Scientist: The target is an ANTAR domain-containing protein from Nocardia.

Target sequence: MMTSDETQHIARCVGGDRWVVSWLPGRTLSGQQAVTAMTIAATVSRTEPTEAEWSMLDNMALELGLTAREAVGMVTSEDRDIRQTPRPRRRTLE

Starting minibinder: HNEEERVFRFEQSFPVEVFGRTITFTFIAEYKSSDPEEAEEFFGEEKREFRSLYNWLLRKLRSA

Predicted complex (target, then binder):
């Protein structure tokens, strides 16, 4: 198991080099992808990223097949999601 | 406590610097056994694997 003091998200080993991370449900990750996912989660909840920080986040998120904005959105959503934005976007409950 | 199988726990923490801040990662392994020497051998292997992931992460961050 892998934890960090900067996030509530965790990574669990499910066999050998297979990991799952709480903000990426349904994906099986390598150990390298898992530490990357945990690093993203640990940095996201601090402050608004600068441009340089967005660039580094984009490099990390690419390891997971995501953009930085996608990864940040997913981390924030899975962070026991209390969204204050009542605007549905796509397919929705309206 | 006795000779029944026990759960042994190993923790190892590593500092990672990102955006001028230090993030602490903690790797946790558990091993259920009646023999503490078996647990120590298992944790020796787990420690090496956790170290390898940490070193890779540092290289990844340095090159990003």
């Amino acid at each position: 198991m892998m934890t960090s003091d900067e996030t509530q998200h965790i990574a669990r080993c499910v066999g050998g080099d297979r990991w799952v991370v709480s903000w990426l449900p349904g994906r099986t990750l390598s150990g390298q992808q898992a530490v990357t996912a945990m690093t993203i989660a640990a940095t996201v909840s601090r402050t608004e990223p600068t441009e340089a920080e967005w660039s580094m986040l984009d490099n990390m998120a690419l390891e997971l097949g995501l953009t930085a904005r996608e990864a940040v959105g997913m981390v924030t959503s899975e962070d026991r999601d209390i969204r204050q934005t009542p605007r549905p976007r796509r397919r929705t409950l309206e | 406590h006795n000779e029944e199988e026990r759960v042994f726990r190993f923790e190892q923490s590593f500092p990672v610097e990102v955006f001028g801040r230090t993030i602490t990662f903690t790797f946790i392994a558990e091993y259920k056994s009646s023999d503490p020497e078996e647990a120590e051998e298992f944790f020796g292997e787990e420690k090496r694997e956790f170290r390898s992931l940490y070193n890779w992460l540092l290289r990844k961050l340095r090159s990003a």

All structures and outcomes here are computed predictions, not measurements.

The first trial is F19Y/L53R. What do these binder residues touch, and how does the pair fare?

Colleague: Phe19, in a loop, rests against the target's Thr43, Glu53, Met56 and Leu57, while Leu53, on the helix, meets its Gly31, Gln32 and Val35. The pair is predicted to be strongly deleterious, so the starting design remains our reference, the best so far. Tyr19 keeps only Glu53 and Met56. Arg53 forms a salt bridge with target Asp17 and reaches Trp19, but leaves Gln32. Polar groups may be costly in these largely nonpolar spots, though neither mutation can be blamed alone.

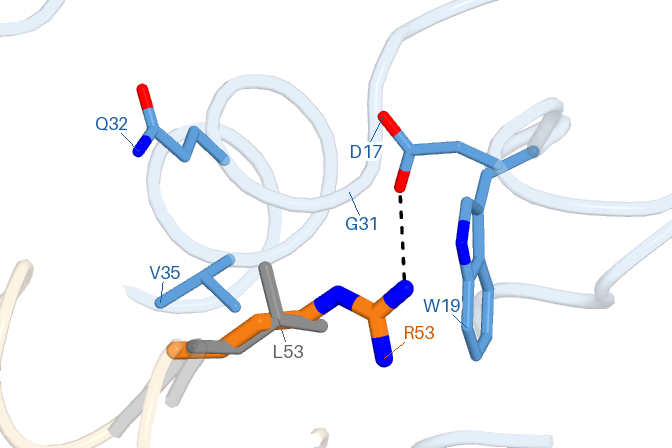
L53R is shown near target Asp17, Trp19 and Val35, with the old side chain gray, the new one orange and target residues blue. Throughout, dashed lines are the polar contacts of just the one model drawn; a bond that most other predictions lack is treated as absent in the text.

Scientist: What about F25K/I28W, on the binder's second strand?

Colleague: Phe25 lies among the target's Met2, Ser4, Met38 and Thr39, and Ile28 touches Met1 and pairs with its backbone. This trial is predicted to be deleterious. Trp28 preserves the Met1 contacts, while Lys25 hydrogen-bonds to Ser4 and Thr39 but loses Met2 and Met38. Giving up that hydrophobic packing is a plausible cost, although Trp28 could contribute.

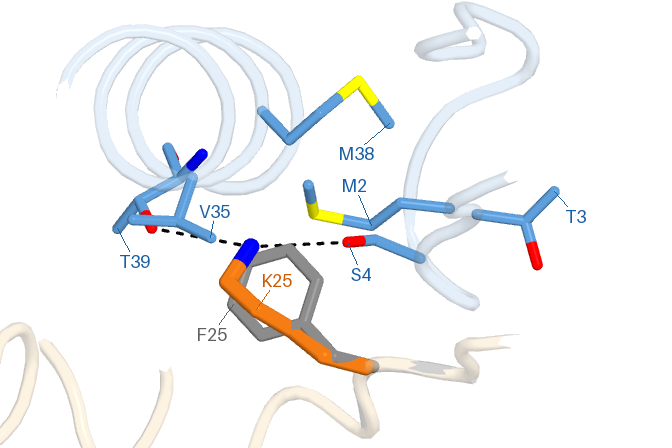
F25K is shown with target Met2, Ser4, Met38 and Thr39.

Scientist: And V7I, on the first strand?

Colleague: Val7 makes no consistent contact with the target, and the mutation is predicted to be neutral. Ile7 also stays clear of the interface. A salt bridge appears elsewhere, between binder Arg21 and target Glu6, but neutral mutations are not carried forward.

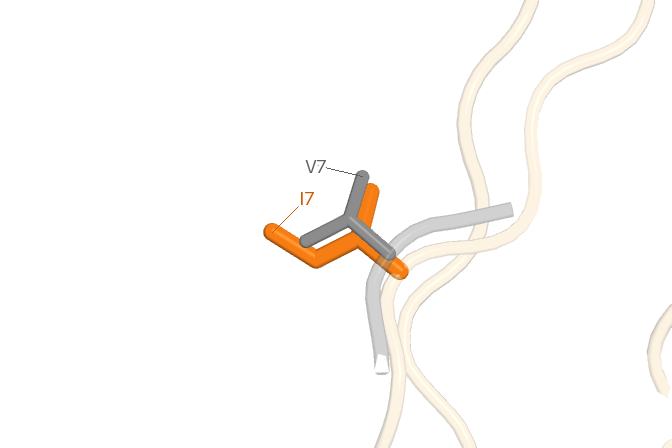
V7I is shown with no target residue near enough to draw.

Scientist: How does T24Y/W56Y compare with the reference?

Colleague: Thr24, on the second strand, hydrogen-bonds through its backbone to target Ser4 and Asp5. Trp56, on the helix, lies across target Gln32, Val35 and Glu63. The predicted effect is neutral. Tyr24 retains the backbone bonds and leans on Asp5, while Tyr56 keeps the tryptophan's partners and adds a hydrogen bond to Glu63. In this pairing, another large aromatic seems able to stand in.

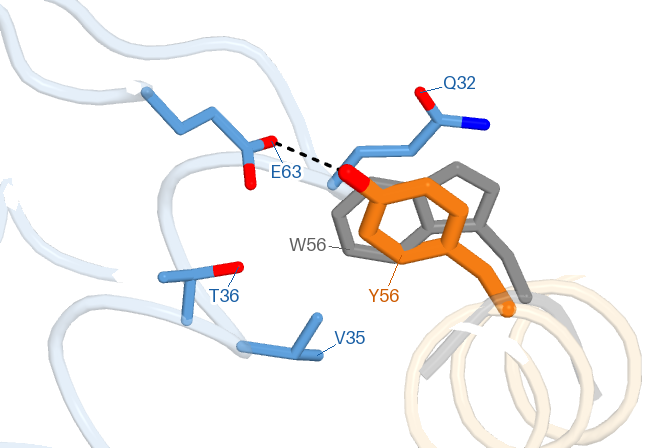
W56Y is shown beside target Gln32, Val35, Thr36 and Glu63.

Scientist: What happens with T26L?

Colleague: Thr26, also on the second strand, pairs its backbone with that of target Thr3. Leucine is predicted to be neutral. The pairing survives, as expected for a bond that doesn't involve the side chain, although binder Phe27 loses touch with target Val35.

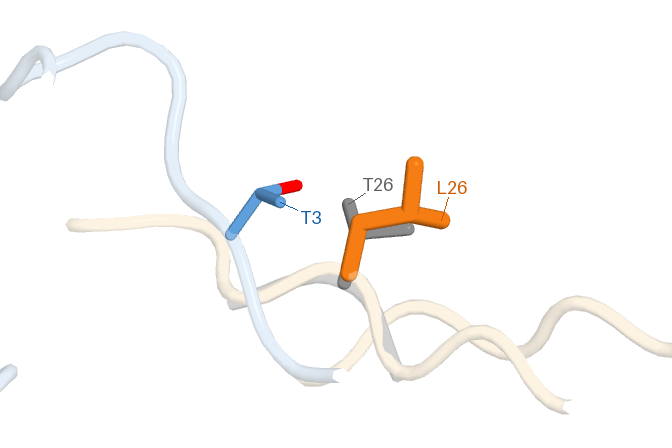
T26L is shown next to target Thr3.

Scientist: L61D puts a charge near the end of the binder's helix. What follows?

Colleague: Leu61 only grazes the target's Met56 and Met60. The mutation is predicted to be deleterious. Asp61 has no lasting target contact, and binder Phe27 again leaves target Val35. A carboxylate probably suits the nearby methionines poorly, and aspartate is also less favorable in a helix.

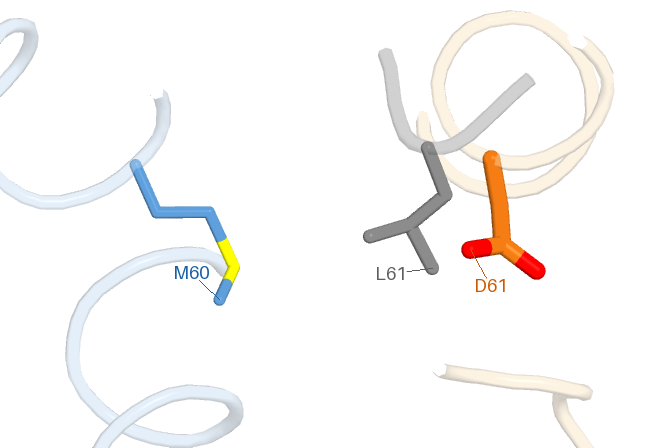
L61D is shown near target Met60.

Scientist: What does I23Y do on the second strand?

Colleague: Ile23 sits against the target's Glu6 and Ala42. Tyrosine is predicted to be neutral here. It keeps both and extends to target Arg46, while binder Phe25 picks up Ala42. There appears to be room for a ring, but little reward for it.

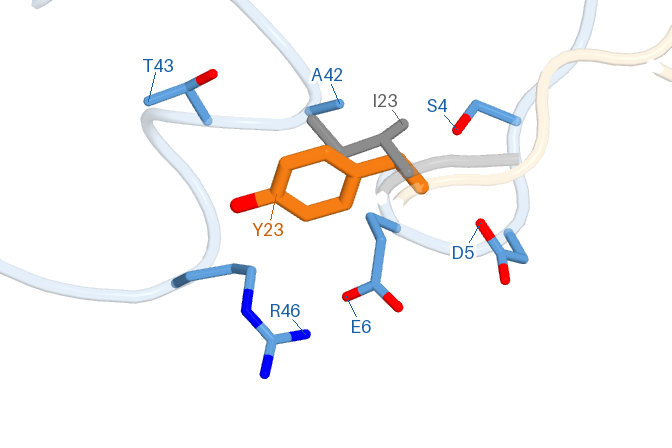
I23Y is shown with target Glu6, Ala42, Thr43 and Arg46.

Scientist: And F27L/I28V, further along that strand?

Colleague: Phe27 contacts target Met2 and Val35, and Ile28 lies along Met1. Together the mutations are predicted to be neutral. Leu27 merely brushes Met1, while Val28 keeps the backbone pairing and also touches target Arg89. Binder Phe50 now reaches Met2, which may compensate for the missing ring.

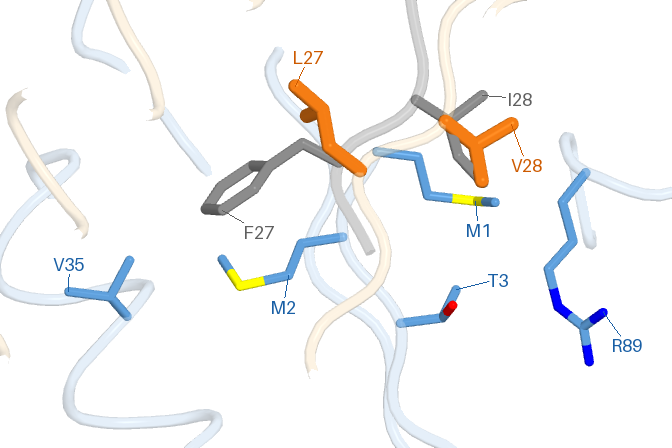
F27L/I28V is shown with target Met1, Met2, Val35 and Arg89.

Scientist: What does E49Y do on the helix?

Colleague: Glu49 has no regular partner on the target. The mutation is predicted to be beneficial, and this design becomes the reference. Tyr49 lies against the target's Asp17 and Trp19 and hydrogen-bonds to both. The likely gain is a wider interface, with the ring supplying packing surface and the hydroxyl a polar anchor. Removing a negative charge near Asp17 may help too.

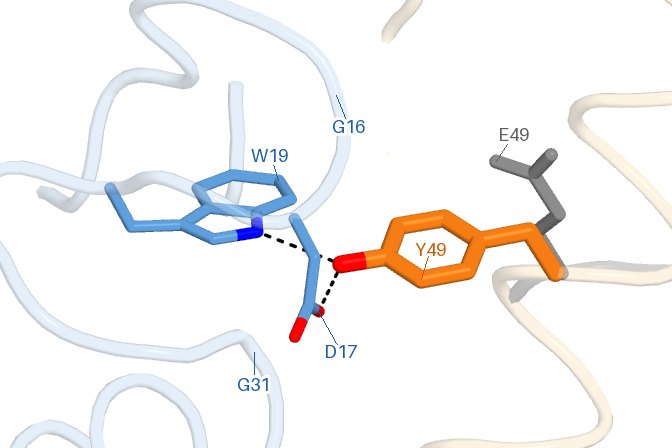
E49Y is shown with target Gly16, Asp17, Trp19 and Gly31.

Scientist: With Tyr49 in place, how does W56L fare?

Colleague: Trp56 still spans the target's Gln32, Val35 and Glu63. Leucine is predicted to be deleterious. It reaches only Gln32, and binder Leu53 loses its own contact with that residue. Being hydrophobic is apparently not enough here without the breadth of a ring.

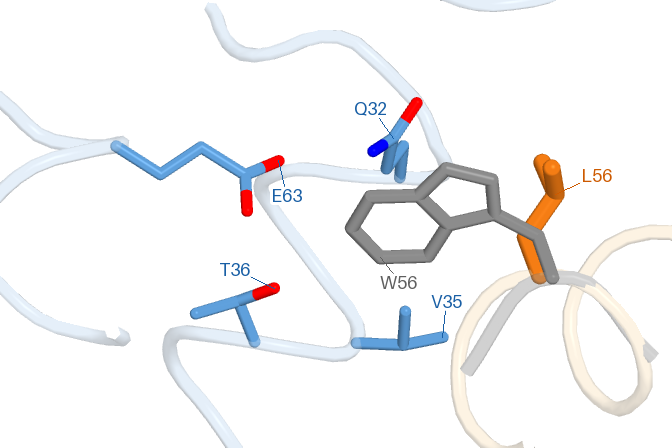
W56L is shown against target Gln32, Val35, Thr36 and Glu63.

Scientist: And W56A?

Colleague: This removes the same ring from target Gln32, Val35 and Glu63, and the prediction is again deleterious. Ala56 retains just Gln32, which binder Leu53 lets go. Binder Leu57 gains target Thr39, and binder Lys60 gains target Asn59 and Met60, but these additions seem not to replace the tryptophan's coverage.

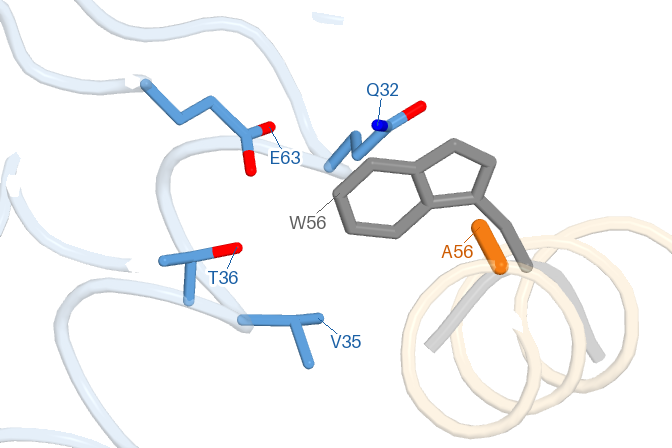
W56A is shown with target Gln32, Val35, Thr36 and Glu63.

Scientist: What comes of L61F?

Colleague: Leu61 sits at the fringe of target Met56 and Met60. Phenylalanine is predicted to be deleterious, even though it settles against both and against target Thr39. Elsewhere, binder Arg21 gains a salt bridge to target Glu6, while binder Thr24 loses its backbone pairing with target Asp5. The added bulk might shift the binder and disturb the strand, but the contacts don't establish that.

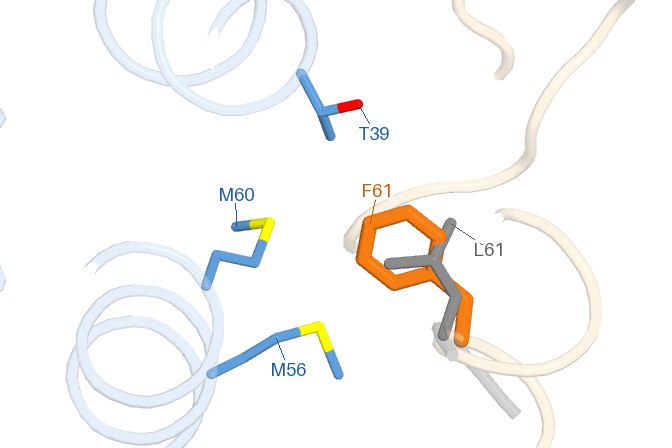
L61F is shown near target Thr39, Met56 and Met60.

Scientist: How about a small polar residue, with W56S?

Colleague: Replacing the tryptophan that covers target Gln32, Val35 and Glu63 with serine is predicted to be deleterious. Ser56 touches and hydrogen-bonds to Gln32 alone, and binder Leu53 again parts from that residue. As with leucine and alanine, lost surface is the probable cause.

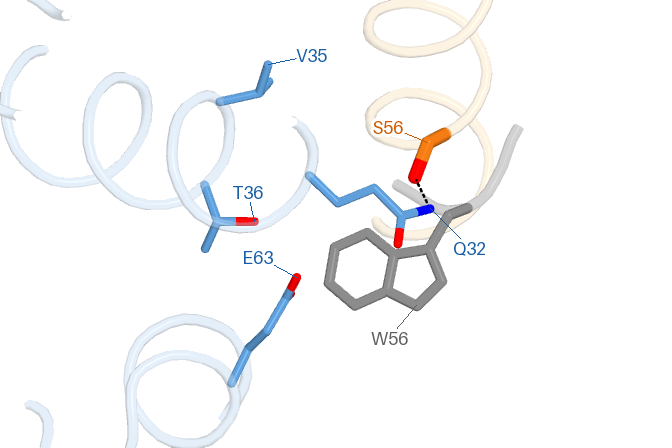
W56S is shown beside target Gln32, Val35, Thr36 and Glu63.

Scientist: Back in the binder's loop, what does F19L do?

Colleague: In the current reference, Phe19 meets the target's Ala52, Glu53 and Met56. The swap is predicted to be neutral. Leu19 holds the same partners, and binder Phe25 picks up target Met2. This patch doesn't appear to require an aromatic ring.

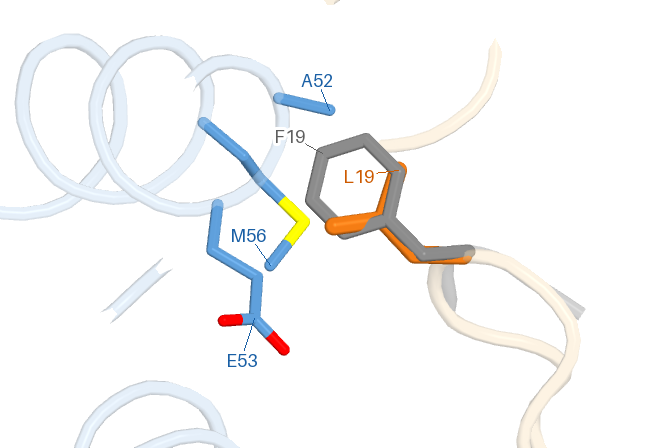
F19L is shown with target Ala52, Glu53 and Met56.

Scientist: And L53Y, one helical turn from Tyr49?

Colleague: Leu53 nestles against target Gly31, Gln32 and Val35. Tyrosine here is predicted to be deleterious. It trades Gln32 for target Met2 and Trp19 and hydrogen-bonds to Asp17. Meanwhile, binder Tyr49 loses Asp17 entirely, along with its hydrogen bond to Trp19, so the tyrosines seem to compete for one site. Arg53 reaches toward that site too, which suggests that a compact side chain stays in place better.

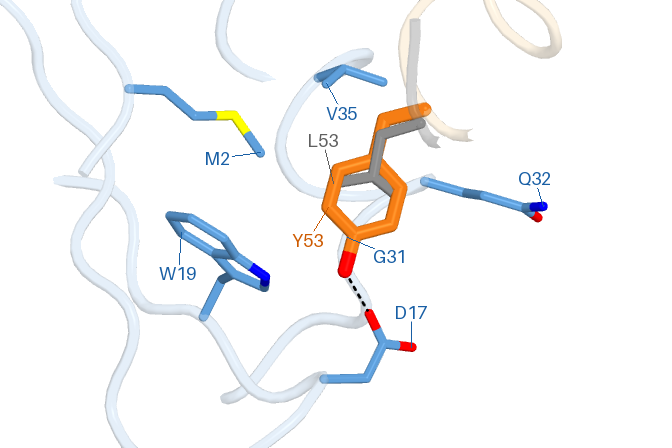
L53Y is shown among target Met2, Asp17, Trp19, Gly31, Gln32 and Val35.

Scientist: What about G44A/F50Y, both on the helix?

Colleague: Gly44 makes no persistent target contact, and Phe50 rests on target Trp19. The pair is predicted to be beneficial and joins E49Y in the reference. Ala44 stays off the target, Tyr50 keeps Trp19, and binder Phe27 shifts from target Val35 to Trp19. Alanine may steady the helix, and the aromatic cluster around Trp19 may fit better, but the trial can't separate the two mutations.

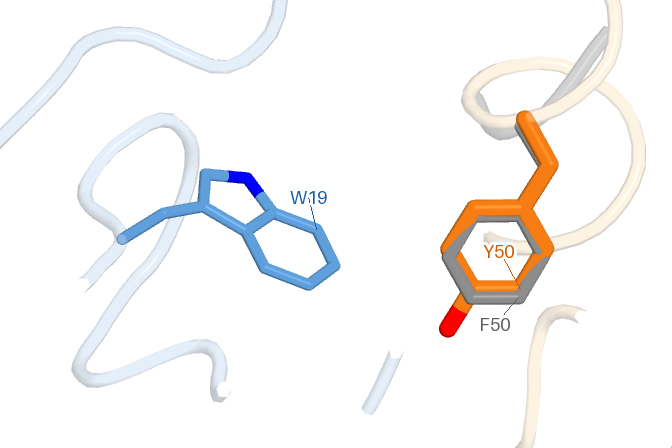
F50Y is shown next to target Trp19.

Scientist: How does F19V/W56F compare with that reference?

Colleague: Here Phe19 touches target Thr43, Glu53, Met56 and Leu57, and Trp56 covers target Gln32, Val35 and Glu63. The combination is predicted to be deleterious. Val19 gives up Thr43 and Leu57 for Ala52, and Phe56 falls short of Glu63. Binder Leu57 loses target Val35, although binder Lys60 adds contacts with target Asn59 and Glu63. Either smaller side chain could be responsible, and phenylalanine also lacks the hydroxyl that lets tyrosine bond to Glu63.

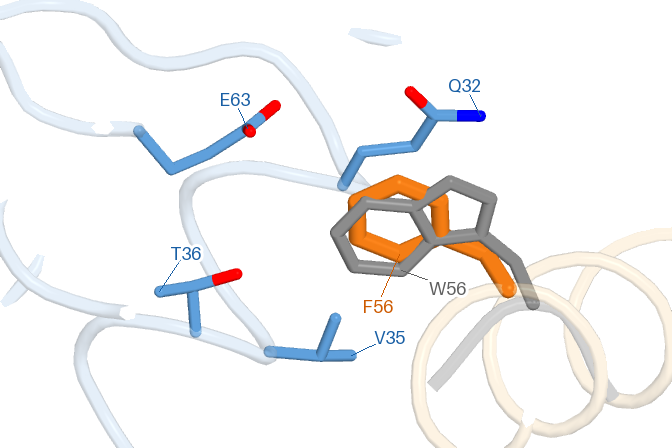
W56F is shown against target Gln32, Val35, Thr36 and Glu63.

Scientist: And F19L/E37K?

Colleague: Phe19 starts from those same contacts, while Glu37, on the binder's helix, doesn't engage the target. This trial is predicted to be neutral. Lys37 stays uninvolved, Leu19 meets target Ala52, Glu53 and Met56, and binder Val18 also reaches Met56. Leucine again seems an adequate substitute in the loop.

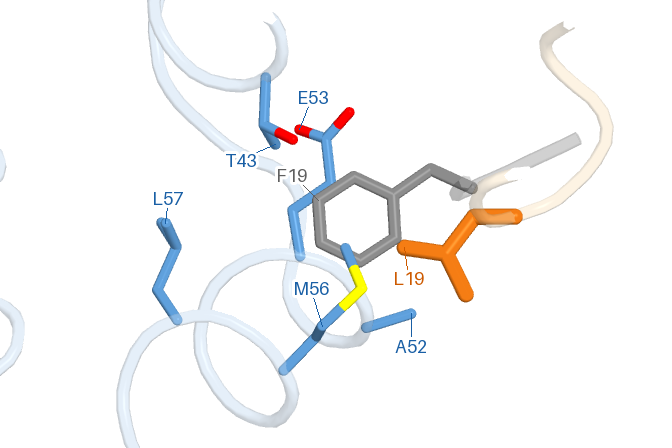
F19L is shown with target Thr43, Ala52, Glu53, Met56 and Leu57.

Scientist: Which design comes out best overall?

Colleague: The one carrying G44A/E49Y/F50Y. It is predicted to improve on the start, and its interface is modelled with confidence.

Final sequence: HNEEERVFRFEQSFPVEVFGRTITFTFIAEYKSSDPEEAEEFFAEEKRYYRSLYNWLLRKLRSA

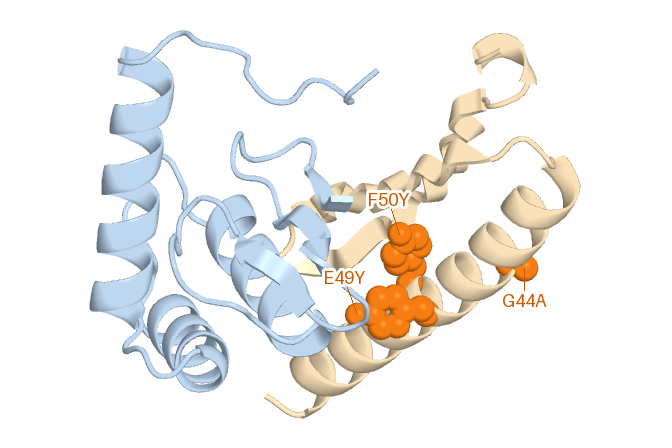
The whole final complex is shown with the target pale blue, the binder pale orange and the G44A/E49Y/F50Y side chains as orange spheres.

Scientist: So what does this target want from a binder?

Colleague: The predictions favor a strand whose backbone pairs with the target's N-terminus through binder positions 24, 26 and 28, where side chains have some freedom. Beside it, they favor hydrophobic packing from Phe25, with phenylalanine or leucine at loop position 19.

On the binder's helix, they favor Tyr49 against target Asp17 and Trp19, with Ala44 and Tyr50 supported only as a pair. Position 53 does best with a compact, nonpolar leucine. Position 56 suits a broad aromatic that reaches from target Gln32 to Glu63, meaning tryptophan or possibly tyrosine. Binder Lys60 also forms a salt bridge with Glu63, though no trial tests it.

They disfavor small residues at 56, aspartate or phenylalanine at 61, and a tyrosine at 53 that crowds Tyr49. Charges at 25 and 53 look risky too, though both appear only in paired mutations. Extra contacts alone don't ensure better predicted binding, especially when they displace existing ones.